Target: MazG nucleotide pyrophosphohydrolase domain-containing protein

Target sequence: MDDSAWATIAELNHWLTKDSELPPETQKILQILKITEEAGEVAEAVIGATGQNPRKGFSHSWADVEKELCDVIITSMVALTRLNPEAGAVFQRELRRVAERALGPS

Starting nanobody, numbered sequentially rather than by an antibody scheme: EVQLLESGGGEVQPGGSLRLSCAASGFTISRYIMHWYRQAPGKQREWVSTILRLGWILYAESVKGRFTISRDNAKNTLYLQMSSLRAEDTAVYYCARDLYLFWKVDVWGQGTLVTVKP

Here is the predicted structure of the unmutated complex.
């Protein structure tokens, strides 16, 4: 992810916290817990896109799955920024570490 | 036509109990993150409790152990059971629906007044 995406996320996080009536520690906890809720929406969309719910059938499209995946990504980026203002650097460092493990030199 | 309607407020002595109800219409309560807030006269509105869609619950430190949030999905109703009430709990209590993505309330109820006599 480039610095532009993380800059936009930082602006969203500022907007969320600026006028929030939630205590800061509560905001942090709830922002992190919301990731689990968003993961549930991905699962519902996949089930709907594959027609696996007998009552609802094909209730979703693969475009819906893409939207829900974006929500998980955005929510996670906001949560990370909430914990660490250098979230972009934290993520890049972790991505590099995972890539070295998975794709490693021979 | 999304509406939240609180009820169950009233006068109570210190140490007493009340149960607030919030009837939801126009949406399914279990599909949303729901809050209770309160506002004492002359003060800023403050967060009291939250129930997430998956049933995780959080409380403000000032009410932890004394208040219980719950919901009845069959009745589409949110509850706040209040016990060990104190004078500082006197406020108008509001039920609120969260705007899904970013912890912003998009629907407020009208409020119900709770008065704890000194």
């Amino acid at each position: 992810m480039d610095d532009s995406a993380w800059a936009t996320i930082a602006e969203l996080n500022h907007w969320l916290t600026k006028d929030s009536e939630l205590p800061p520690e509560t905001q942090k906890i709830l922002q992190i817990l919301k990731i689990t809720e968003e993961a549930g929406e991905v699962a519902e969309a996949v089930i709907g896109a594959t027609g696996q719910n007998p009552r609802k059938g094909f209730s979703h499209s693969w475009a819906d799955v893409e939207k829900e995946l974006c929500d998980v990504i955005i929510t996670s980026m906001v949560a990370l920024t909430r914990l660490n203002p250098e979230a972009g650097a934290v993520f890049q460092r972790e991505l590099r570490r995972v890539a070295e493990r998975a794709l490693g030199p021979s | 036509e999304v509406q939240l309607l609180e009820s169950g407020g009233g006068e109570v002595q210190p140490g007493g109990s009340l149960r607030l109800s919030c009837a939801a219409s126009g949406f399914t309560i279990s599909r949303y993150i729901m809050h209770w807030y309160r506002q004492a006269p002359g003060k800023q509105r403050e967060w009291v409790s939250t129930i997430l869609r998956l049933g995780w619950i959080l409380y403000a430190e000032s009410v932890k152990g004394r208040f219980t949030i719950s919901r009845d999905n069959a009745k589409n109703t949110l509850y706040l059971q209040m016990s060990s009430l104190r004078a500082e709990d006197t406020a108008v209590y509001y039920c609120a629906r969260d705007l899904y993505l970013f912890w912003k309330v998009d629907v407020w109820g009208q409020g119900t007044l709770v008065t704890v006599k000194p």

All structures and binding outcomes here are computed, not measured.

## Trial 1

Q: Is the nanobody variant L54->P + L58->Y worth synthesizing for tighter binding?

A: No, it is predicted to bind far worse than the starting design, which serves as the reference. In CDR2, L54 touches target T36 and makes a backbone hydrogen bond to target E37, while L58 rests on target I29 and L30. The variant has no reliable pose. Proline may disrupt that backbone bond, but neither swap is tested alone.

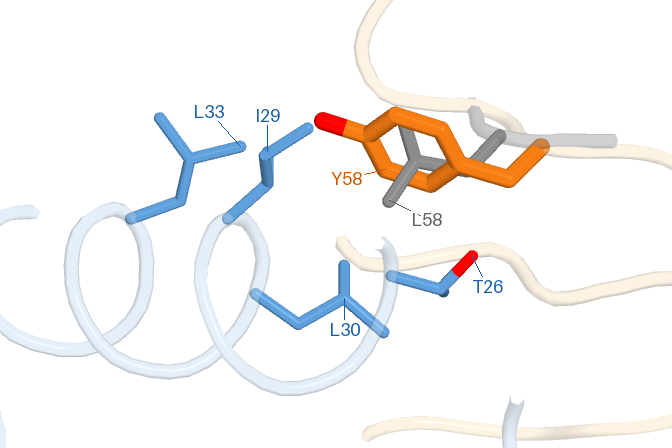
L58->Y near target I29 and L30, with the old side chain gray, the new one orange and target residues blue. Dashes in these pictures mark polar contacts in a single prediction; the text follows the consensus of the predictions, so the two can differ.

## Trial 2

Q: True or false: I33->D + W56->L binds less tightly than the reference.

A: True, according to the prediction. In the reference, CDR1 residue I33 grazes target K34 and E37, and CDR2 residue W56 covers target L33 and T36. The variant cannot be placed with confidence. Aspartate might repel target E37, and leucine might cover the helix less well.

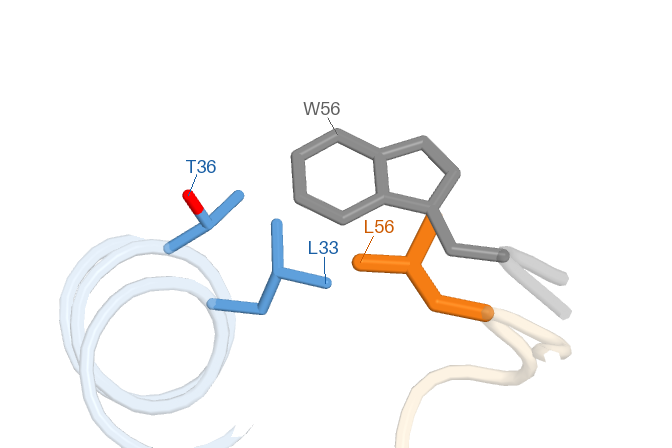
W56->L beside target L33 and T36.

## Trial 3

Q: Should F102->V + K104->F be considered a gain-of-binding variant?

A: No, predicted binding is about the same, so the reference stays. In CDR3, V102 keeps target L16 but lets go of target W15, and position 104 also loses its hold on W15. New contacts from binder I33 to target K34 and binder H35 to target L22 may compensate.

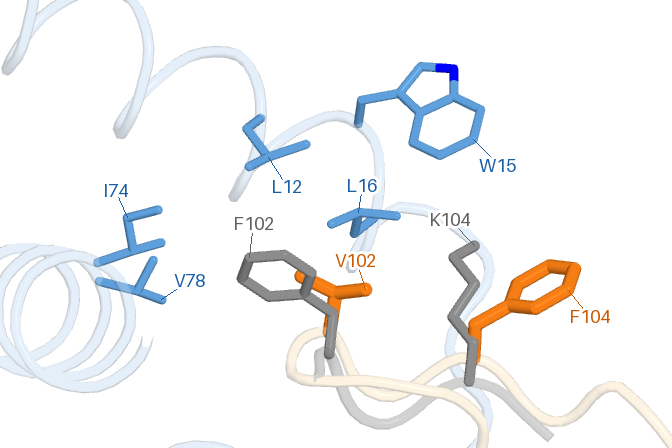
F102->V + K104->F near target W15 and L16.

## Trial 4

Q: Should I33->T + W56->F go into affinity maturation?

A: Yes, the pair improves predicted binding, and this variant becomes the reference. Binder F56 covers target L33 and T36 as tryptophan did, binder T33 remains only lightly engaged, and binder K104 gains contact with target L16. A smaller ring seems sufficient, though the contacts do not reveal which swap helps.

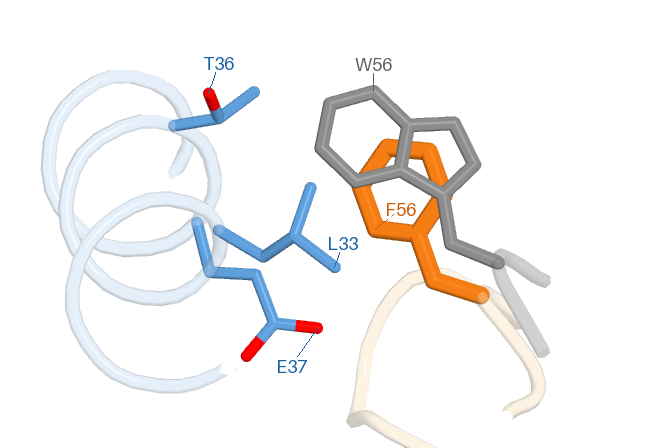
W56->F beside target L33, T36 and E37.

## Trial 5

Q: If tighter binding is the goal, is R53->G + W103->F worth making?

A: Probably not; modelled binding looks unchanged. Binder G53 keeps the backbone hydrogen bond to target E37 but gives up arginine's salt bridges to target E38 and E41. Binder F103 holds target L30 and Q31, trading L16, L22 and Q27 for K34. Neither large side chain appears essential.

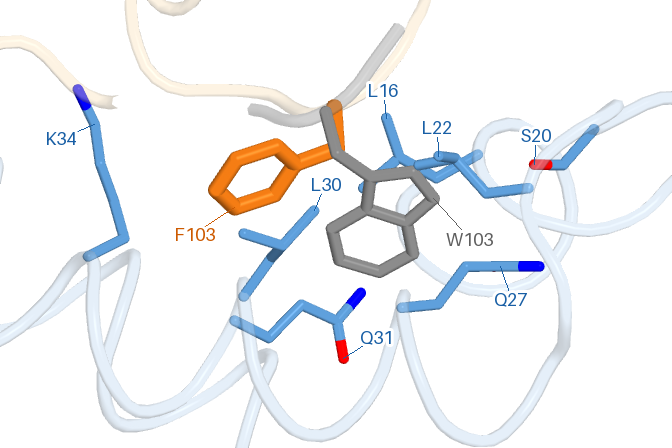
W103->F among target L16, L22, Q27, L30, Q31 and K34.

## Trial 6

Q: True or false: G55->I + L58->I weakens binding relative to the reference.

A: True, weaker binding is predicted. Binder position 55 makes no lasting contact either way, while position 58 shifts from target I29 to L30. Binder L54 loses target T36, although binder Y100 gains a hydrogen bond to target D71. Replacing the flexible glycine may strain CDR2.

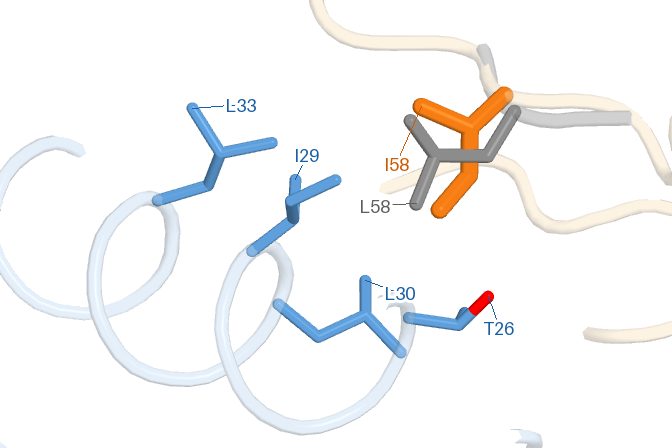
L58->I near target I29 and L30.

## Trial 7

Q: Does R53->N + W103->T count as a gain of binding?

A: No, the computed effect is neutral. Binder N53 loses the salt bridges but retains the backbone bond to target E37. Binder T103 gives up tryptophan's reach to target L16, L22 and Q27, and hydrogen-bonds to target Q31 and R82. These polar contacts may offset the lost packing.

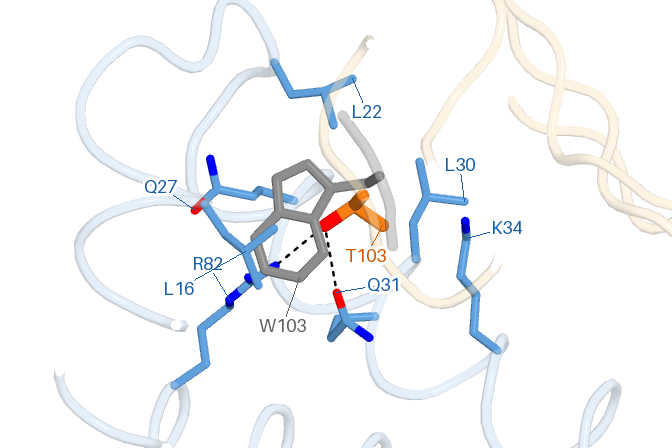
W103->T near target L30, Q31, K34 and R82.

## Trial 8

Q: Does L52->K + F102->D belong in the affinity-maturation round?

A: No, it is predicted to undermine binding severely. In the reference, binder L52 lies against target L30, L33 and E37, and binder F102 sits among target L12, L16, I74 and V78. No dependable pose emerges for the variant. Both swaps bring charge to largely hydrophobic surfaces, where shedding water is likely to be costly.

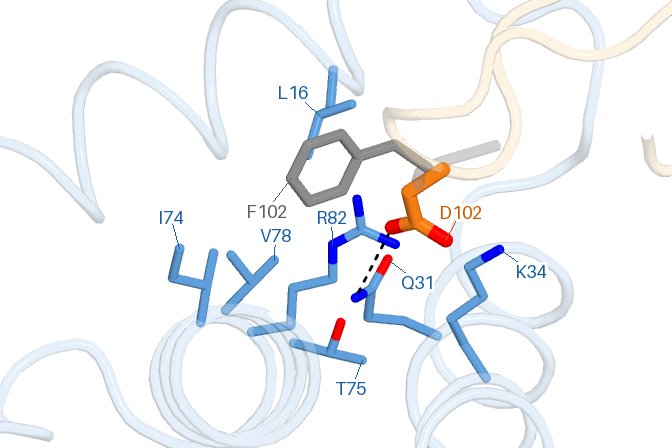
F102->D near target L16, K34, I74 and V78.

## Trial 9

Q: Is W103->P worth synthesizing in pursuit of tighter binding?

A: Yes, it is predicted to bind far better, and it becomes the reference. Proline gives up tryptophan's contacts with target L16 and L22, keeps Q27, L30 and Q31, and adds a backbone hydrogen bond to Q27. Binder R53 also gains a salt bridge to target E37. The gain belongs to this single swap, perhaps because proline holds CDR3 in a shape that fits the helix.

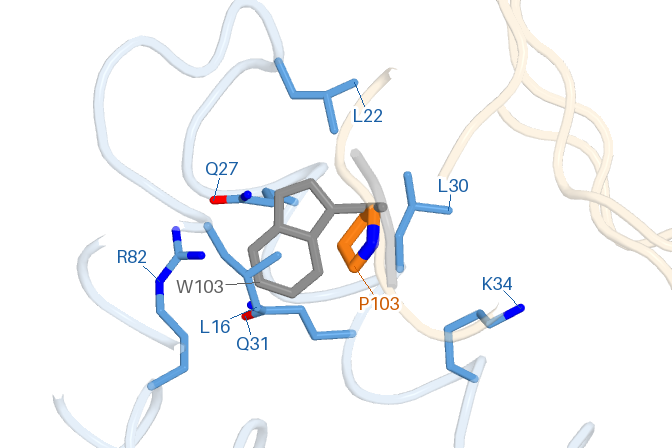
W103->P beside target Q27, L30 and Q31.

## Trial 10

Q: True or false: R53->Q + Y100->E binds more weakly than the reference.

A: False; predicted binding is roughly equal, and the reference stands. Binder Q53 replaces salt bridges to target E37, E38 and E41 with a hydrogen bond to E41. Binder E100 loses the backbone bond that tyrosine made to target K34. A new salt bridge from binder R31 to target E44 may help balance these losses.

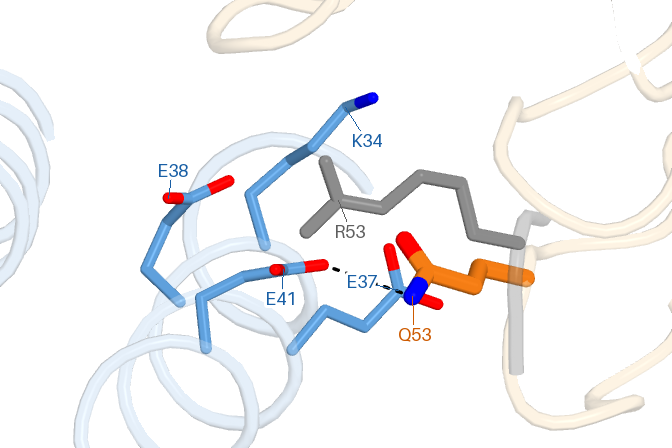
R53->Q near target K34, E37, E38 and E41.

## Trial 11

Q: Is L52->W + F102->W a gain-of-binding variant?

A: No, it suffers a large predicted loss. Binder W52 touches the same residues as leucine, and W102 adds target W15 and V78. However, binder F56 loses target L33, binder R45 stops packing against target E21, and binder P103 loses its bond to target Q27. The added bulk may push neighbours out of place.

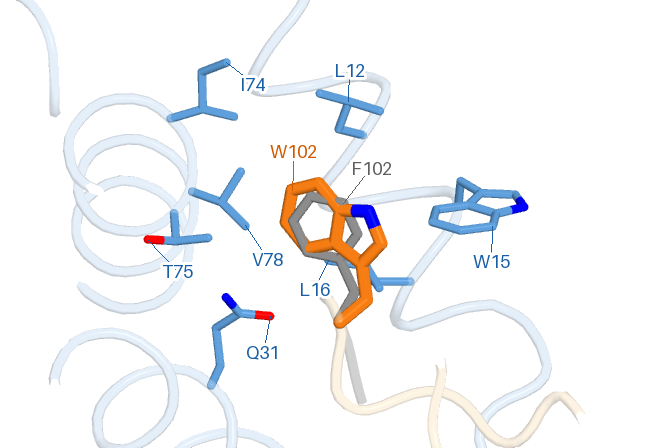
F102->W among target L12, W15, L16, I74 and V78.

## Trial 12

Q: Should affinity maturation include L99->T + L101->D?

A: No, the pair reduces modelled binding. Binder T99 loses leucine's contact with target W15. Binder L101 lay against target E38, D71 and T75, whereas D101 puts a negative charge close to those acidic residues. Repulsion and lost packing could both contribute.

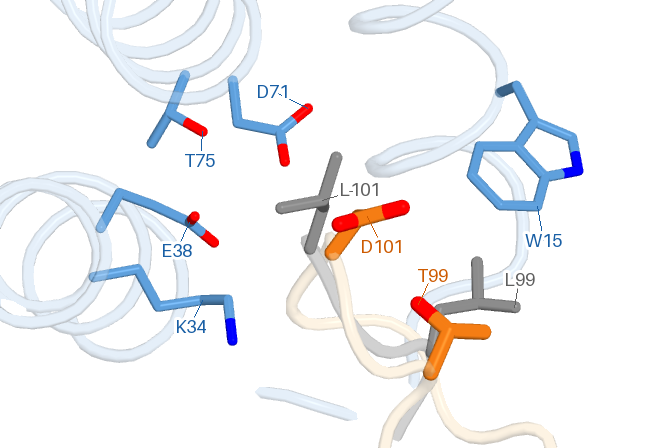
L99->T + L101->D near target W15, E38, D71 and T75.

## Trial 13

Q: Would K104->N be worth making for a tighter binder?

A: No, it is expected to bind worse. Binder K104 lies along target W15 and L16 and hydrogen-bonds to the W15 backbone. Asparagine only brushes them, and binder L99 and L101 lose packing too. Lysine's length probably helps anchor this part of CDR3.

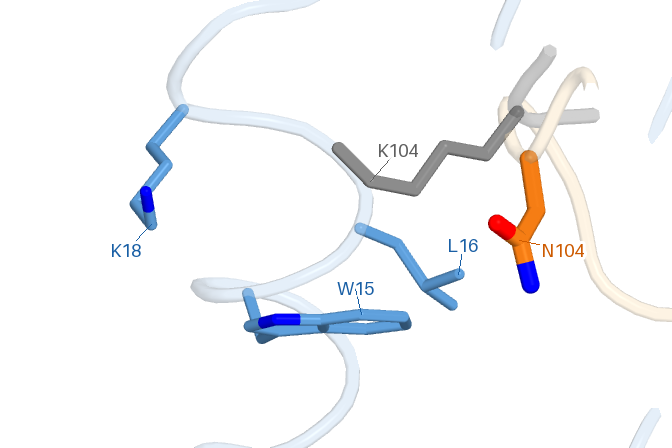
K104->N beside target W15, L16 and K18.

## Trial 14

Q: True or false: L52->N + L54->Q binds less tightly than the reference.

A: False; it is predicted to bind more tightly and becomes the reference. Binder N52 exchanges packing against target L30, L33 and E37 for a hydrogen bond to E37. Binder Q54 loses the backbone bond to target E37 but keeps its packing and bonds to the side chain and backbone of target T36. Amides seem to suit this polar patch, although their separate contributions are unknown.

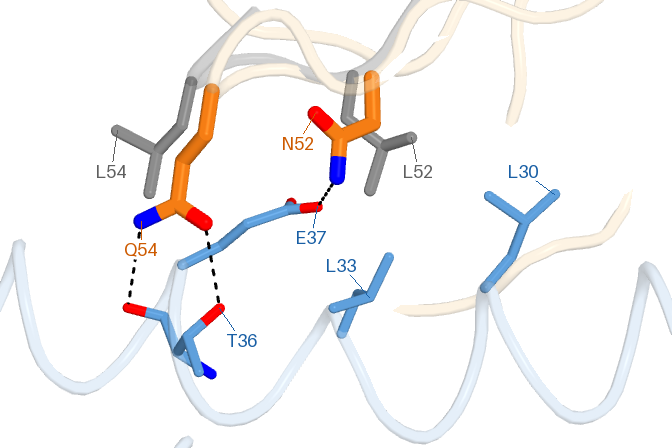
L52->N + L54->Q near target L30, L33, T36 and E37.

## Trial 15

Q: Should N52->I + F56->P be classed as a gain of binding?

A: No, computed binding falls sharply. Binder I52 restores leucine-like packing at the cost of the hydrogen bond to target E37, and P56 keeps target L33 but loses I29. Binder Q54 also loses its bonds to target T36, suggesting that CDR2 is distorted, possibly by the proline.

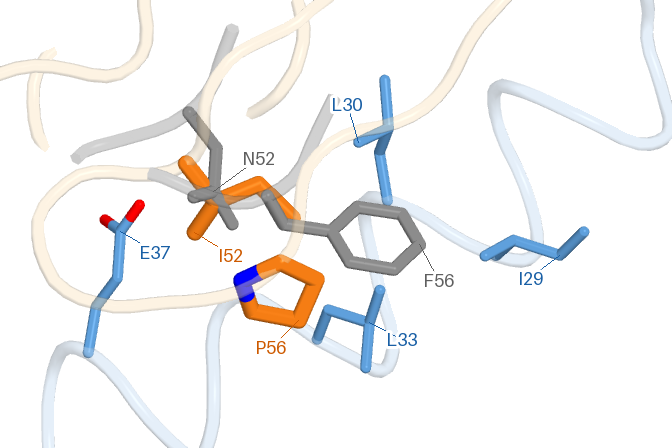
N52->I + F56->P near target I29, L30, L33 and E37.

## Trial 16

Q: Should Q54->F + P103->S advance to affinity maturation?

A: No, predicted binding is far weaker. Binder F54 still touches target T36 and E37, but its ring cannot replace glutamine's hydrogen bonds. Binder S103 leaves target Q27 and makes its backbone bond to target Q31. Lost polar contacts and a looser CDR3 are both plausible causes.

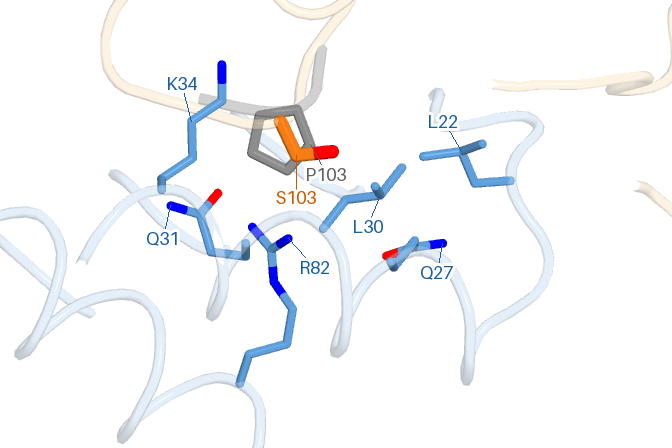
P103->S beside target Q27, L30 and Q31.

## Trial 17

Q: Does L58->T + L99->V merit synthesis if the aim is tighter binding?

A: No, the prediction is for worse binding. Binder T58 loses leucine's contact with target L30 and only skims T26, while binder V99 still touches target W15. The lost hydrophobic contact at 58 is a plausible cause, though the pair does not isolate it.

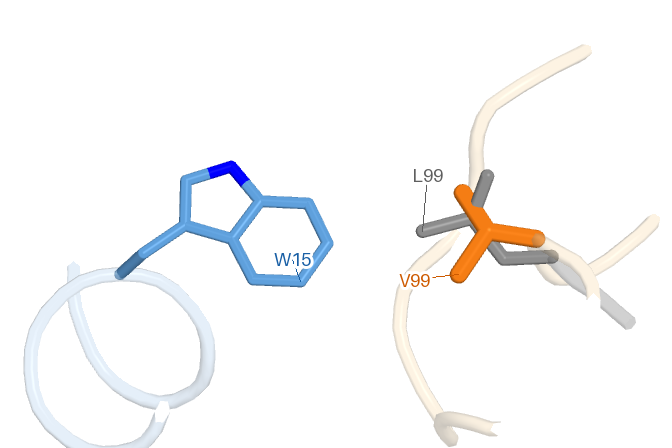
L99->V beside target W15.

## Trial 18

Q: True or false: T50->Y + Q54->T holds the target less tightly than the reference does.

A: True, modelled binding is weaker. Binder Y50 touches target L30 as threonine did, but T54 loses target T36 and retains only packing against E37. Binder F56 and L58 lose target I29 and L30, respectively. Threonine may be too short at 54, and tyrosine may crowd its neighbours.

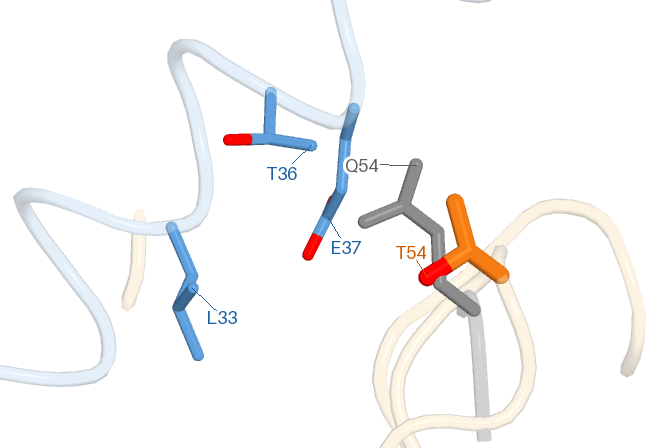
Q54->T near target L33, T36 and E37.

## The resulting design

The best design comes from trial 14 and is predicted to bind far better than the start. It carries I33->T + L52->N + L54->Q + W56->F + W103->P.

Final sequence: EVQLLESGGGEVQPGGSLRLSCAASGFTISRYTMHWYRQAPGKQREWVSTINRQGFILYAESVKGRFTISRDNAKNTLYLQMSSLRAEDTAVYYCARDLYLFPKVDVWGQGTLVTVKP

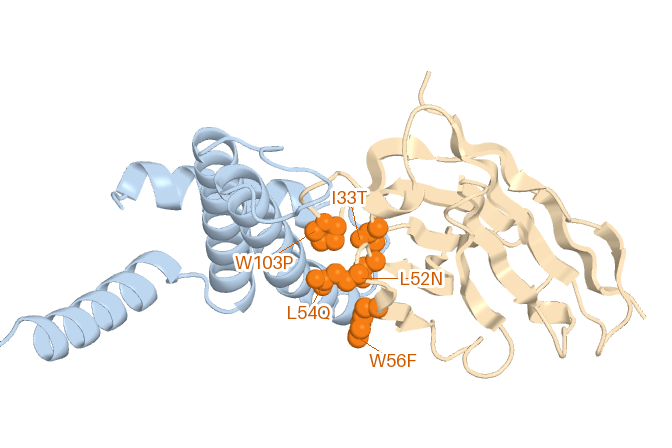
The final complex, with the target pale blue, the binder pale orange and side chains that differ from the start as orange spheres.

## What this target wants

In CDR3, the predictions most clearly favor proline at 103, against target Q27, L30 and Q31, and lysine over asparagine at 104, along target W15 and L16. Paired swaps also point to hydrophobic side chains at binder 99, 101 and 102, with F102 meeting target L16 and I74.

In CDR2, they favor the amide pair N52 and Q54, bonded to target E37 and T36, alongside binder F56 and L58 covering target I29, L30 and L33. Binder position 53 appears tolerant despite its salt bridge. Framework residues Y37, R45, W47 and W108 contact the target stretch from E21 to T26, but no trial varies them.

The predictions disfavor variants with charge at binder 52 and 102, tryptophan at both, an acid at 101, or proline at 54 or 56. These warnings come from paired swaps, so the blame for any one residue remains an inference.